# Interface mutations in a nanobody against a Novosphingobium PepSY domain-containing protein

The starting design is a 113-residue nanobody (VHH) that sits against the strands and adjoining loops of its target, a PepSY domain-containing protein from Novosphingobium. Every structure and outcome described here is computed, and none is measured.

Target sequence: MVLALSVGGTAALPARAEAQNGEQGQVRKERRAGNILSSRQIEKIVLPRMSGMQYIGPEYDPAAMAYRLKFIENGKVYYVDVDARTGRIIGQSH

Starting design: QVQLQESGGGLVQAGGSLRLSCAASGNISRIRSIGWYRQAPGKEREFVAAILRNGSTRYADSVKGRFTISRDNAKNTVYLQMNSLKPEDTAVYYCASAFGDYWGQGTQVTVSS

Predicted complex (target, then binder):
């Protein structure tokens, strides 16, 4: 099984750490201001397109204004990156 | 396989200006944003500024009005124009892609009073 963890960097991006460790307030602030869609709204858009994969959750990057939705298929990790303002898919792991 | 390389750091007096560059190479079609981060000795790395593929920009409150991020798509280079520099801006500056997928090596900026 290949798990695509952030490994070997001397520091994780503060934005990722902030989103996971209590920076949920930043997501809620931006959503209340109308700046971004919620993770649930993004999931409703994207998950139907990814049937057959095990969804393992979102990550938000405030600097990129993007969600990374993470999936597992056949022991491999995939990412789908989504513009948080529009809900459009803007990249994926391959 | 993306490589990011910073340049343009150096020593500058307070009130002065510097322009940092972040050149991207490799499979750059997958990069959605380039951000600048900085780390002063003994401090945690902090966000400075980011530019998205669509041209939207974000800034930390501490640099708004003084720093400008921009991109030259023909050169695959993101710039950080730093004006009105203060000693508190002294740090190693890194460019990085979203989610920490790729990091540059860092460039030192030192602002003397």
């Amino acid at each position: 099984m290949v798990l695509a963890l952030s490994v070997g960097g001397t520091a994780a991006l503060p934005a990722r750490a902030e989103a996971q460790n209590g920076e949920q307030g930043q997501v809620r602030k931006e959503r209340r201001a109308g700046n971004i869609l919620s993770s649930r709204q993004i999931e409703k858009i994207v998950l139907p397109r990814m049937s057959g994969m095990q969804y393992i959750g979102p990550e938000y990057d405030p600097a990129a204004m993007a969600y990374r939705l993470k999936f597992i298929e056949n022991g491999k990790v995939y990412y789908v990156d989504v513009d948080a303002r529009t809900g459009r898919i803007i990249g994926q792991s391959h | 396989q993306v490589q990011l390389q910073e340049s343009g750091g150096g020593l500058v007096q307070a009130g002065g200006s510097l322009r940092l560059s972040c050149a991207a190479s490799g499979n750059i079609s997958r990069i959605r944003s380039i951000g600048w981060y900085r780390q002063a000795p003994g401090k945690e790395r902090e966000f400075v500024a980011a530019i998205l593929r669509n041209g939207s920009t974000r800034y930390a409150d501490s640099v708004k009005g003084r720093f400008t991020i921009s991109r030259d798509n023909a050169k695959n280079t993101v710039y950080l124009q730093m004006n009105s520099l203060k000693p508190e801006d002294t740090a190693v500056y890194y460019c990085a892609s979203a989610f920490g997928d790729y990091w540059g090596q860092g460039t030192q900026v030192t602002v003397s009073s």

Residues are numbered sequentially along each chain, not by an antibody scheme. In the binder's CDR3, F99 lies against target E59, D61, A66, Y67, R68 and D81 and makes a backbone hydrogen bond to D61, while binder D101 forms a salt bridge with target R68. Binder S33, F47, A50 and L52 cover the target stretch from A63 to M65. R58 in CDR2 pairs with E30 on a target helix, and R32 in CDR1 rests on target I90. Each variant is built on and compared with the working design, the best one up to that point.

## F99Y

Per the model, F99Y probably impairs recognition of the target severely. The phenylalanine lies across the target strands bearing D61, R68 and D81, and with tyrosine the binder cannot be placed reliably. Only a hydroxyl is added, which suggests that the site tolerates little extra length or polarity at the ring tip. F99 stays.

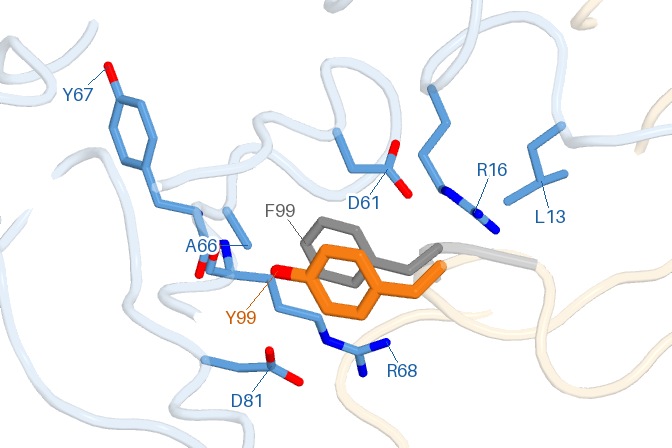
F99Y laid onto the earlier pose near target D61, A66, Y67, R68 and D81, with the old side chain gray, the new one orange and target residues blue. In every panel, a dashed line is a polar contact in that particular model; the text counts only contacts that most of the models share.

## S97Y

Carrying S97Y, the modelled complex appears far less stable than the working design. Binder S97, in CDR3, has no steady contact with the target, and the variant has no dependable pose, so contacts do not explain the loss. A bulky ring here may distort the loop that presents F99. The serine is kept.

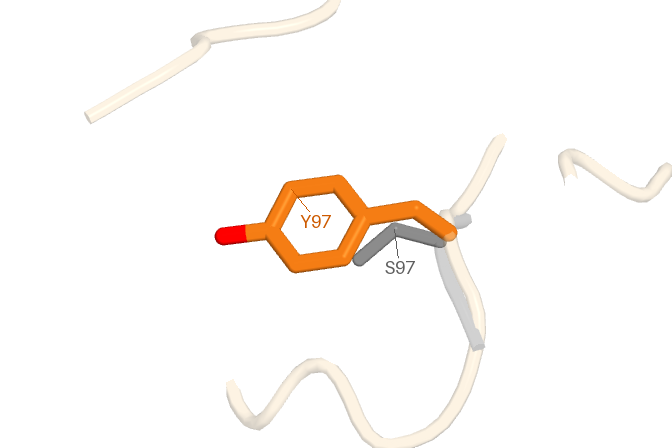
S97Y laid onto the earlier pose, with no target residue near enough to be drawn.

## R58M

R58M probably lowers the predicted affinity for the target. The arginine forms a salt bridge with target E30, hydrogen bonds to the backbone of P62 and leans on M65. Methionine is long enough to pack but cannot replace those polar interactions, which may be why the variant's placement is uncertain. R58 is retained.

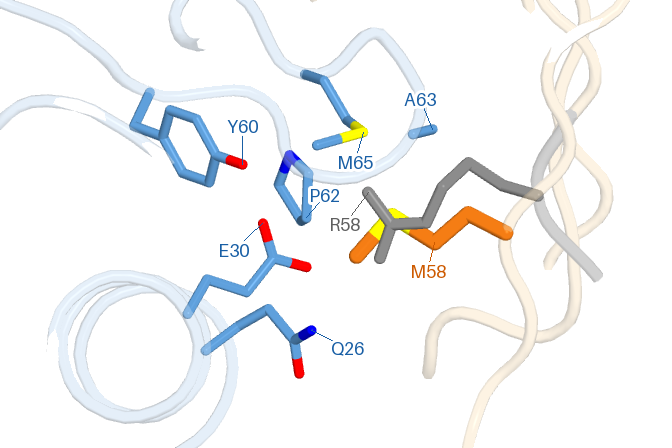
R58M with target Q26, E30, Y60, P62, A63 and M65.

## S56D

There is reason to expect that S56D makes binding neither stronger nor weaker. Binder S56, in CDR2, only grazes target R85, whereas the aspartate forms a salt bridge with it and the pose shifts. The cost of removing water from the charges, or of moving the binder, may offset the new attraction. The mutation is not carried forward.

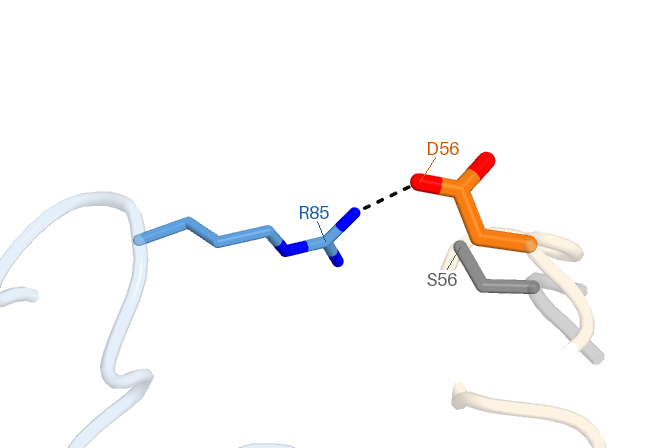
S56D beside target R85.

## S56D+F99E

With S56D+F99E present, the binder's hold on the target is predicted to loosen greatly. No reliable pose remains in which to look for the bridge between binder D56 and target R85. Because S56D alone is neutral, F99E is the likely cause: it removes the ring and brings a negative charge toward target E59, D61 and D81. Neither mutation is kept.

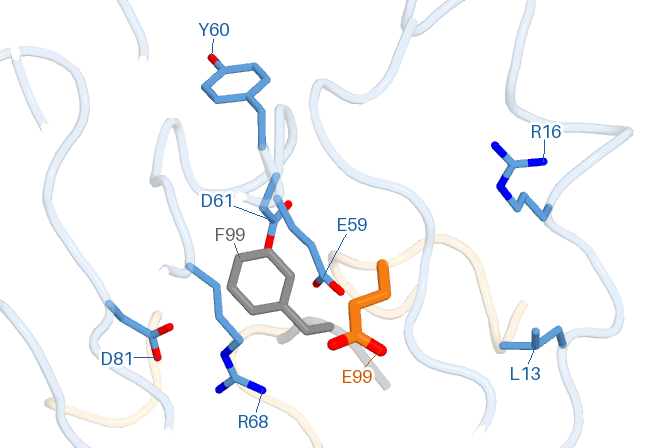
F99E with target residues including E59, Y60, D61, R68 and D81.

## F99D

The computed interaction of the F99D variant loses much of its strength against the working design, and its geometry is unresolved. Aspartate is too short to cover the surface that phenylalanine spans. Target R68 offers a positive partner, but the acidic residues around it probably make this a poor site for a carboxylate. The working design is unchanged.

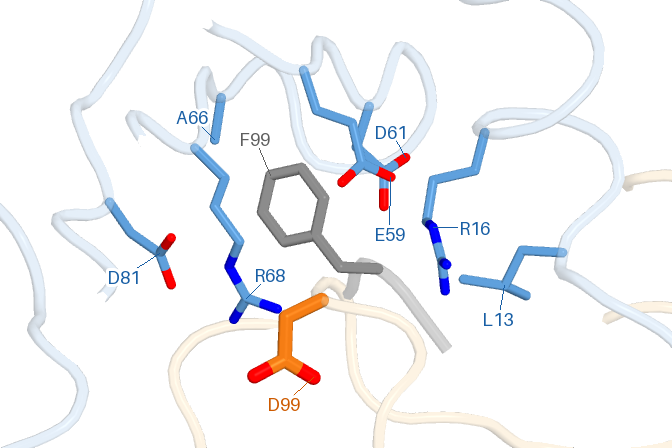
F99D laid onto the earlier pose near target E59, D61, A66, R68 and D81.

## D101G

According to the model, D101G probably impairs recognition of the target to a large degree. Glycine removes the carboxylate that pairs with target R68, and the binder finds no well-defined position. Added flexibility in CDR3 may compound the loss of the salt bridge. D101 stays.

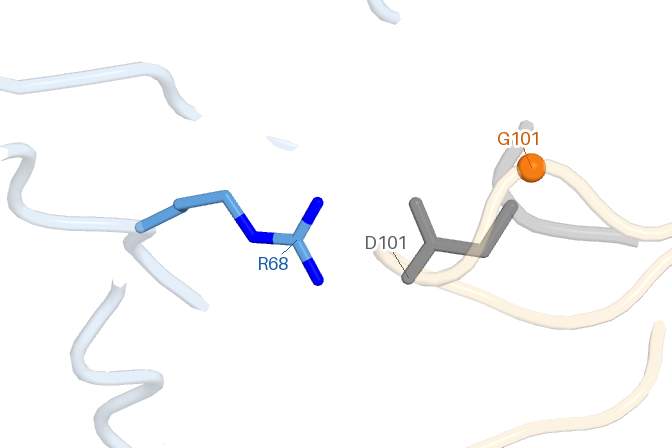
D101G laid onto the earlier pose beside target R68.

## R32T

With R32T, the predicted complex appears more stable than the working design. Both side chains rest on target I90, although the pose shifts, so the contacts do not by themselves explain the gain. A shorter, uncharged residue may fit this nonpolar spot more easily than a long, flexible arginine. The variant becomes the working design.

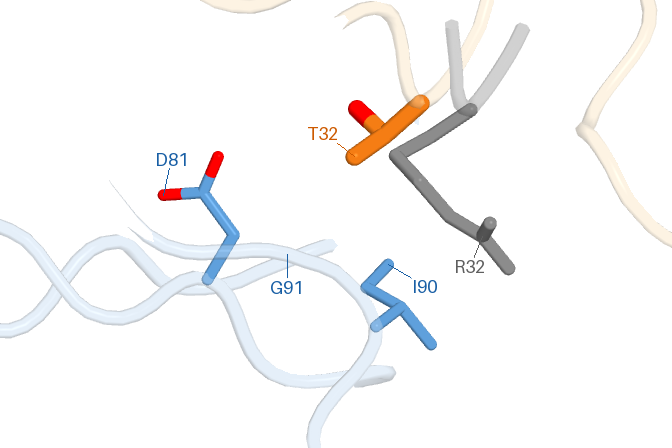
R32T with target D81, I90 and G91.

## F99Q

Per the model, F99Q probably lowers affinity sharply. In the working design, binder F99 now touches target Y60 as well as its earlier partners, while the glutamine variant gives no trustworthy pose. Glutamine is neutral, so charge repulsion cannot be the whole explanation at this position, and loss of the flat nonpolar surface probably matters too. The mutation is dropped.

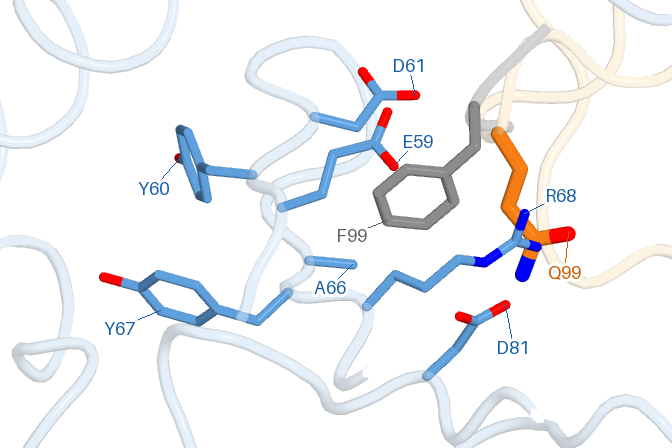
F99Q laid onto the earlier pose among target E59, Y60, D61, A66, Y67, R68 and D81.

## F99S

F99S can be expected to make binding much weaker. The binder's position again becomes uncertain. A small polar serine would presumably leave most of the target surface beneath the ring uncovered. The working design keeps F99.

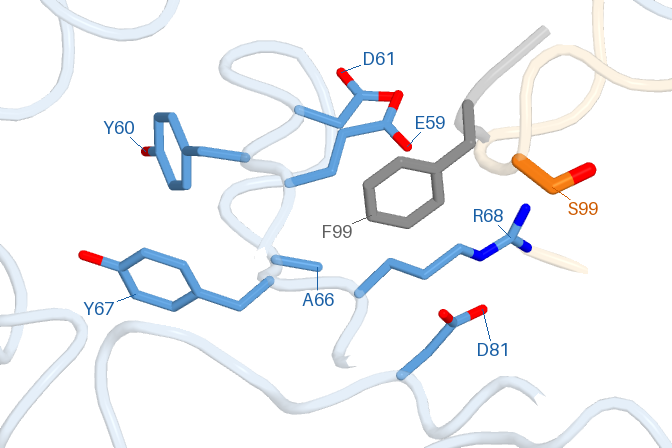
F99S laid onto the earlier pose among target E59, Y60, D61, A66, Y67, R68 and D81.

## N54D

Provided N54D is present, the binder's hold is predicted to tighten. Binder N54, in CDR2, makes no lasting contact, but the similarly sized aspartate forms a salt bridge with target R85 as the pose adjusts. S56D reaches the same arginine without benefit in the starting design, which suggests that the value of an ion pair depends on its geometry and surroundings. N54D joins R32T in the working design.

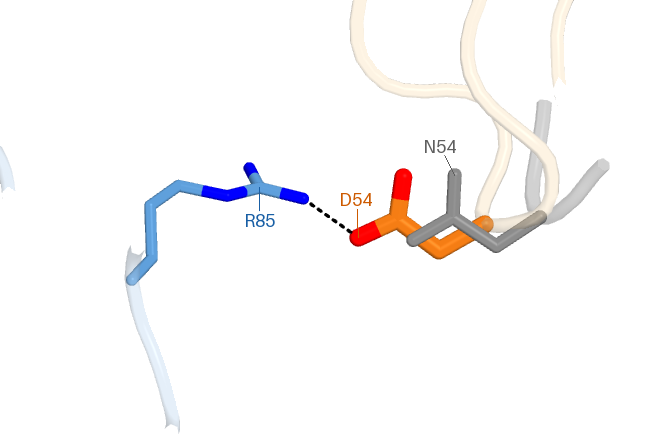
N54D beside target R85.

## R30K

The modelled interaction of the R30K variant roughly keeps the strength of the working design. Binder R30, in CDR1, brushes target Q92 and H94, and after a shift in pose the lysine brushes Q92 and S93. Exchanging one long cation for another probably matters little where contact is so light. R30 is retained.

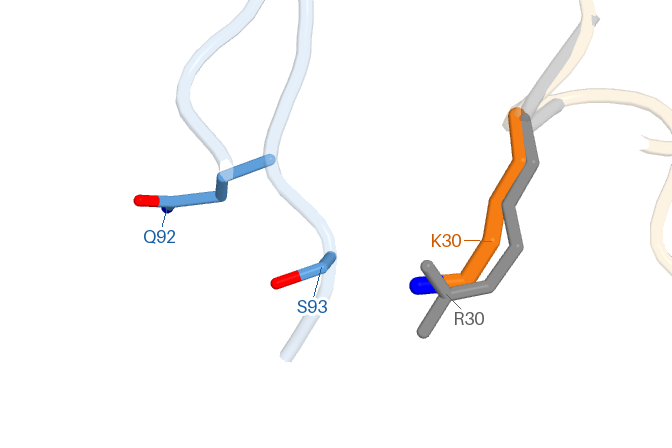
R30K near target Q92 and S93, with the old binder laid onto the new pose.

## T32I+S56Y

Per the model, T32I+S56Y probably enhances recognition of the target. Binder I32 keeps the threonine's contact with target I90 and also reaches D81. At binder position 56, the serine's hydrogen bond to target R85 gives way to a tyrosine lying against M65, and the pose shifts. Both mutations plausibly bury more nonpolar surface, but neither is tested alone, so the gain belongs to the pair. Both enter the working design.

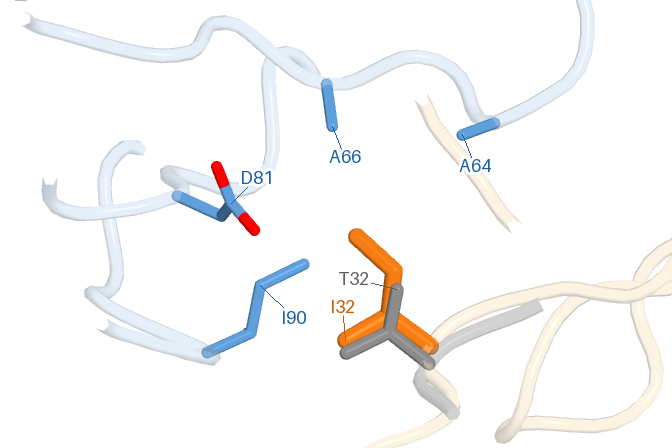
T32I with target A64, A66, D81 and I90.

## F99K

Carrying F99K, the computed complex appears far less stable than the working design. Lysine might seem a match for target E59, D61 and D81, yet no credible pose emerges. A flexible charged chain probably cannot reproduce the ring's packing, and it would also lie near target R68. The mutation is not adopted.

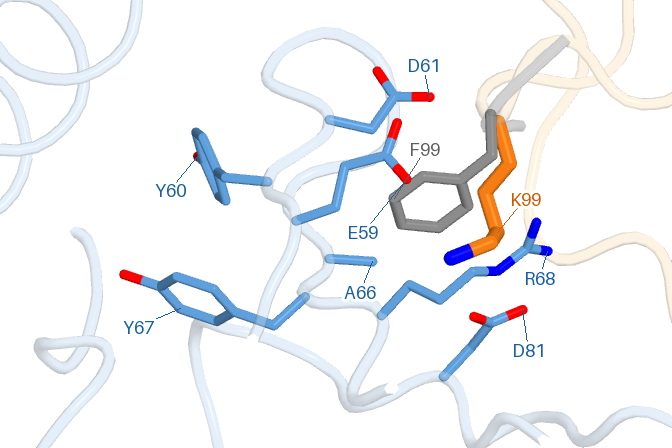
F99K laid onto the earlier pose among target E59, Y60, D61, A66, Y67, R68 and D81.

## R58I+F99K

R58I+F99K probably lowers the modelled affinity by a wide margin, and the binder has no settled placement. Isoleucine cannot make the arginine's polar links to target E30 and P62, and lysine again removes the CDR3 ring. Since F99K alone causes a large loss, the share due to R58I is unknown. Both are discarded.

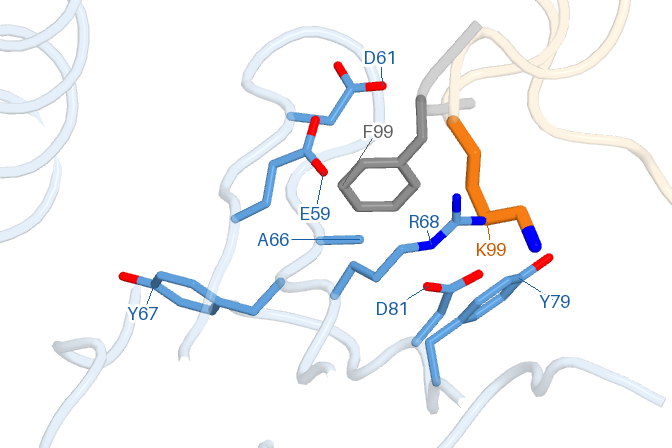
F99K laid onto the earlier pose near target E59, D61, R68, Y79 and D81.

## F99Y in the current working design

There is reason to expect that F99Y makes binding much weaker in this background too. Here a pose is available: the tyrosine keeps the backbone hydrogen bond to target D61 and adds hydrogen bonds to the backbone of A66, Y67 and R68, while binder I32 gains contact with target A64. However, the ring no longer packs against target Y60, Y67 or D81. The new bonds apparently do not repay the lost packing and the burial of a hydroxyl. F99 stays.

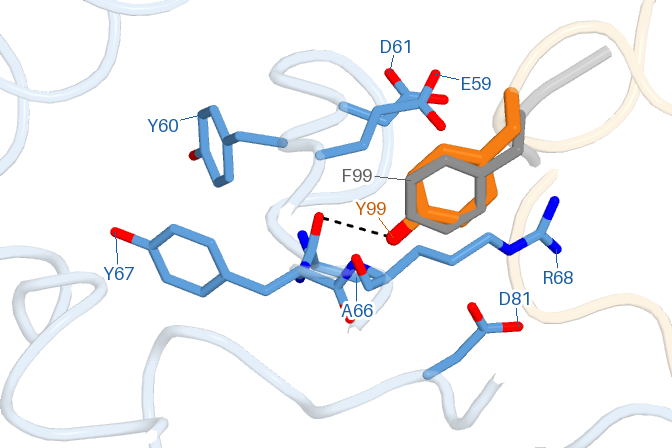
F99Y among target E59, Y60, D61, A66, Y67, R68 and D81.

## F99L+D101N

With F99L+D101N, the binder's hold is expected to loosen greatly, and no pose can be assigned with confidence. Leucine remains nonpolar but lacks the broad face of phenylalanine, and asparagine lacks the charge that pairs with target R68. Either mutation or both could be responsible, and neither is kept.

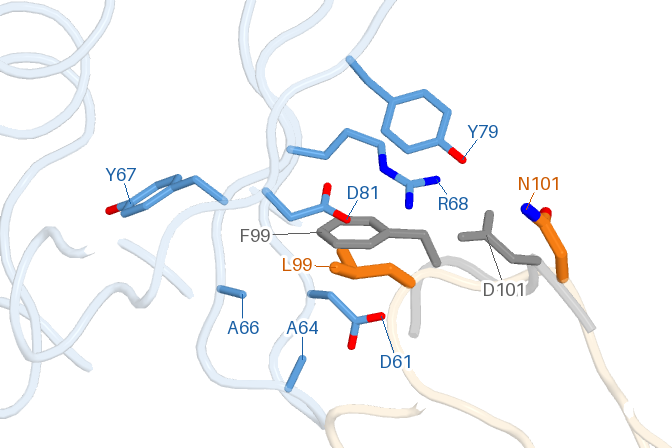
F99L+D101N with target D61, A64, A66, Y67, R68, Y79 and D81.

## I32H

The predicted interaction of the I32H variant keeps about the strength of the working design. Histidine still touches target I90 but exchanges the contact with D81 for packing on A64 and a hydrogen bond to its backbone. The pose shifts, and binder L52 loses contact with target M65. These gains and losses seem to cancel, and I32 remains.

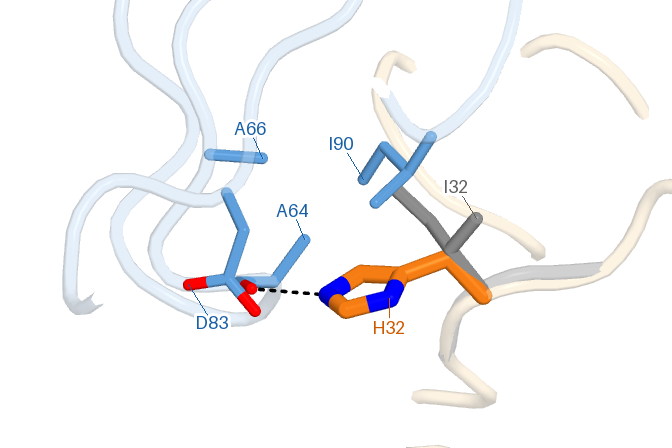
I32H near target A64, A66, D83 and I90, with the old binder laid onto the new pose.

## D101S

The model indicates that D101S probably impairs recognition of the target. Serine makes only a glancing contact with target R68 in place of the salt bridge. Binder D101 also lies close to the like charge of target D81, but the attraction to R68 appears to outweigh that repulsion. The loss is milder than with glycine, although the backgrounds differ. D101 is kept.

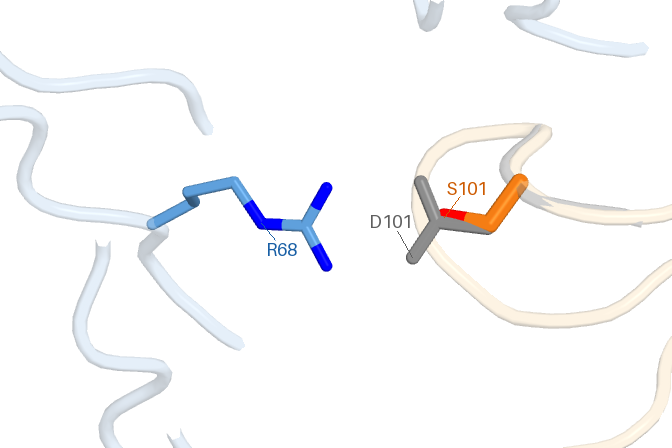
D101S beside target R68, with the old binder laid onto the new pose.

## The final design: R32I+N54D+S56Y

The best design overall carries R32I, reached by way of threonine, together with N54D and S56Y. It is predicted to bind far better than the starting design, and its interface is modelled with confidence.

Final sequence: QVQLQESGGGLVQAGGSLRLSCAASGNISRIISIGWYRQAPGKEREFVAAILRDGYTRYADSVKGRFTISRDNAKNTVYLQMNSLKPEDTAVYYCASAFGDYWGQGTQVTVSS

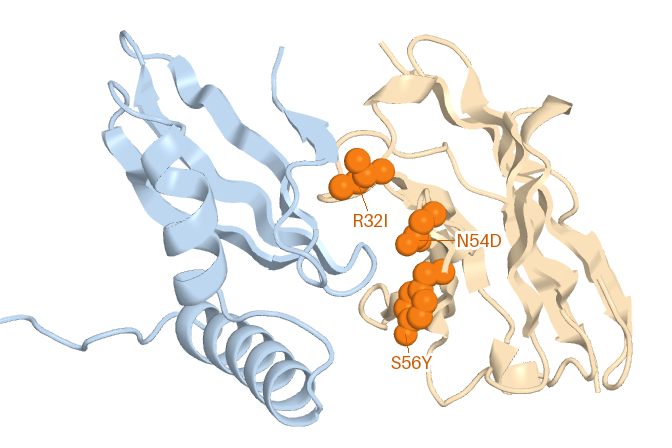
The whole final complex, with the target pale blue, the binder pale orange and the side chains of R32I, N54D and S56Y as orange spheres.

## What the target wants from a binder

Above all, the predictions favor phenylalanine at binder position 99, lying across target E59 to D61, A66 to R68 and D81. Although rich in charged residues, this surface appears to prefer a flat nonpolar ring. Acidic, basic and neutral polar replacements all fare much worse, as does tyrosine, while leucine is tested only in an unfavorable pair. The predictions also favor the salt bridges from binder D101 to target R68 and from binder R58 to target E30.

Around this core, they favor aspartate at binder position 54 to meet target R85, and a residue more compact than arginine at position 32 against target I90. Isoleucine there combined with tyrosine at 56, against target M65, improves on threonine and serine, and histidine at 32 does about as well as isoleucine. Binder S33, F47, A50 and L52 cover target A63 to M65, and binder R53 hydrogen bonds to the backbone of target I90, but these positions are not varied. Binder position 30 accepts arginine or lysine.

The predictions argue against replacing the binder's F99, removing the charge at 58 or 101, or placing a bulky residue such as tyrosine at 97. They also caution against judging a mutation by a new salt bridge or hydrogen bond alone, since S56D and F99Y each gain such bonds without improving predicted binding.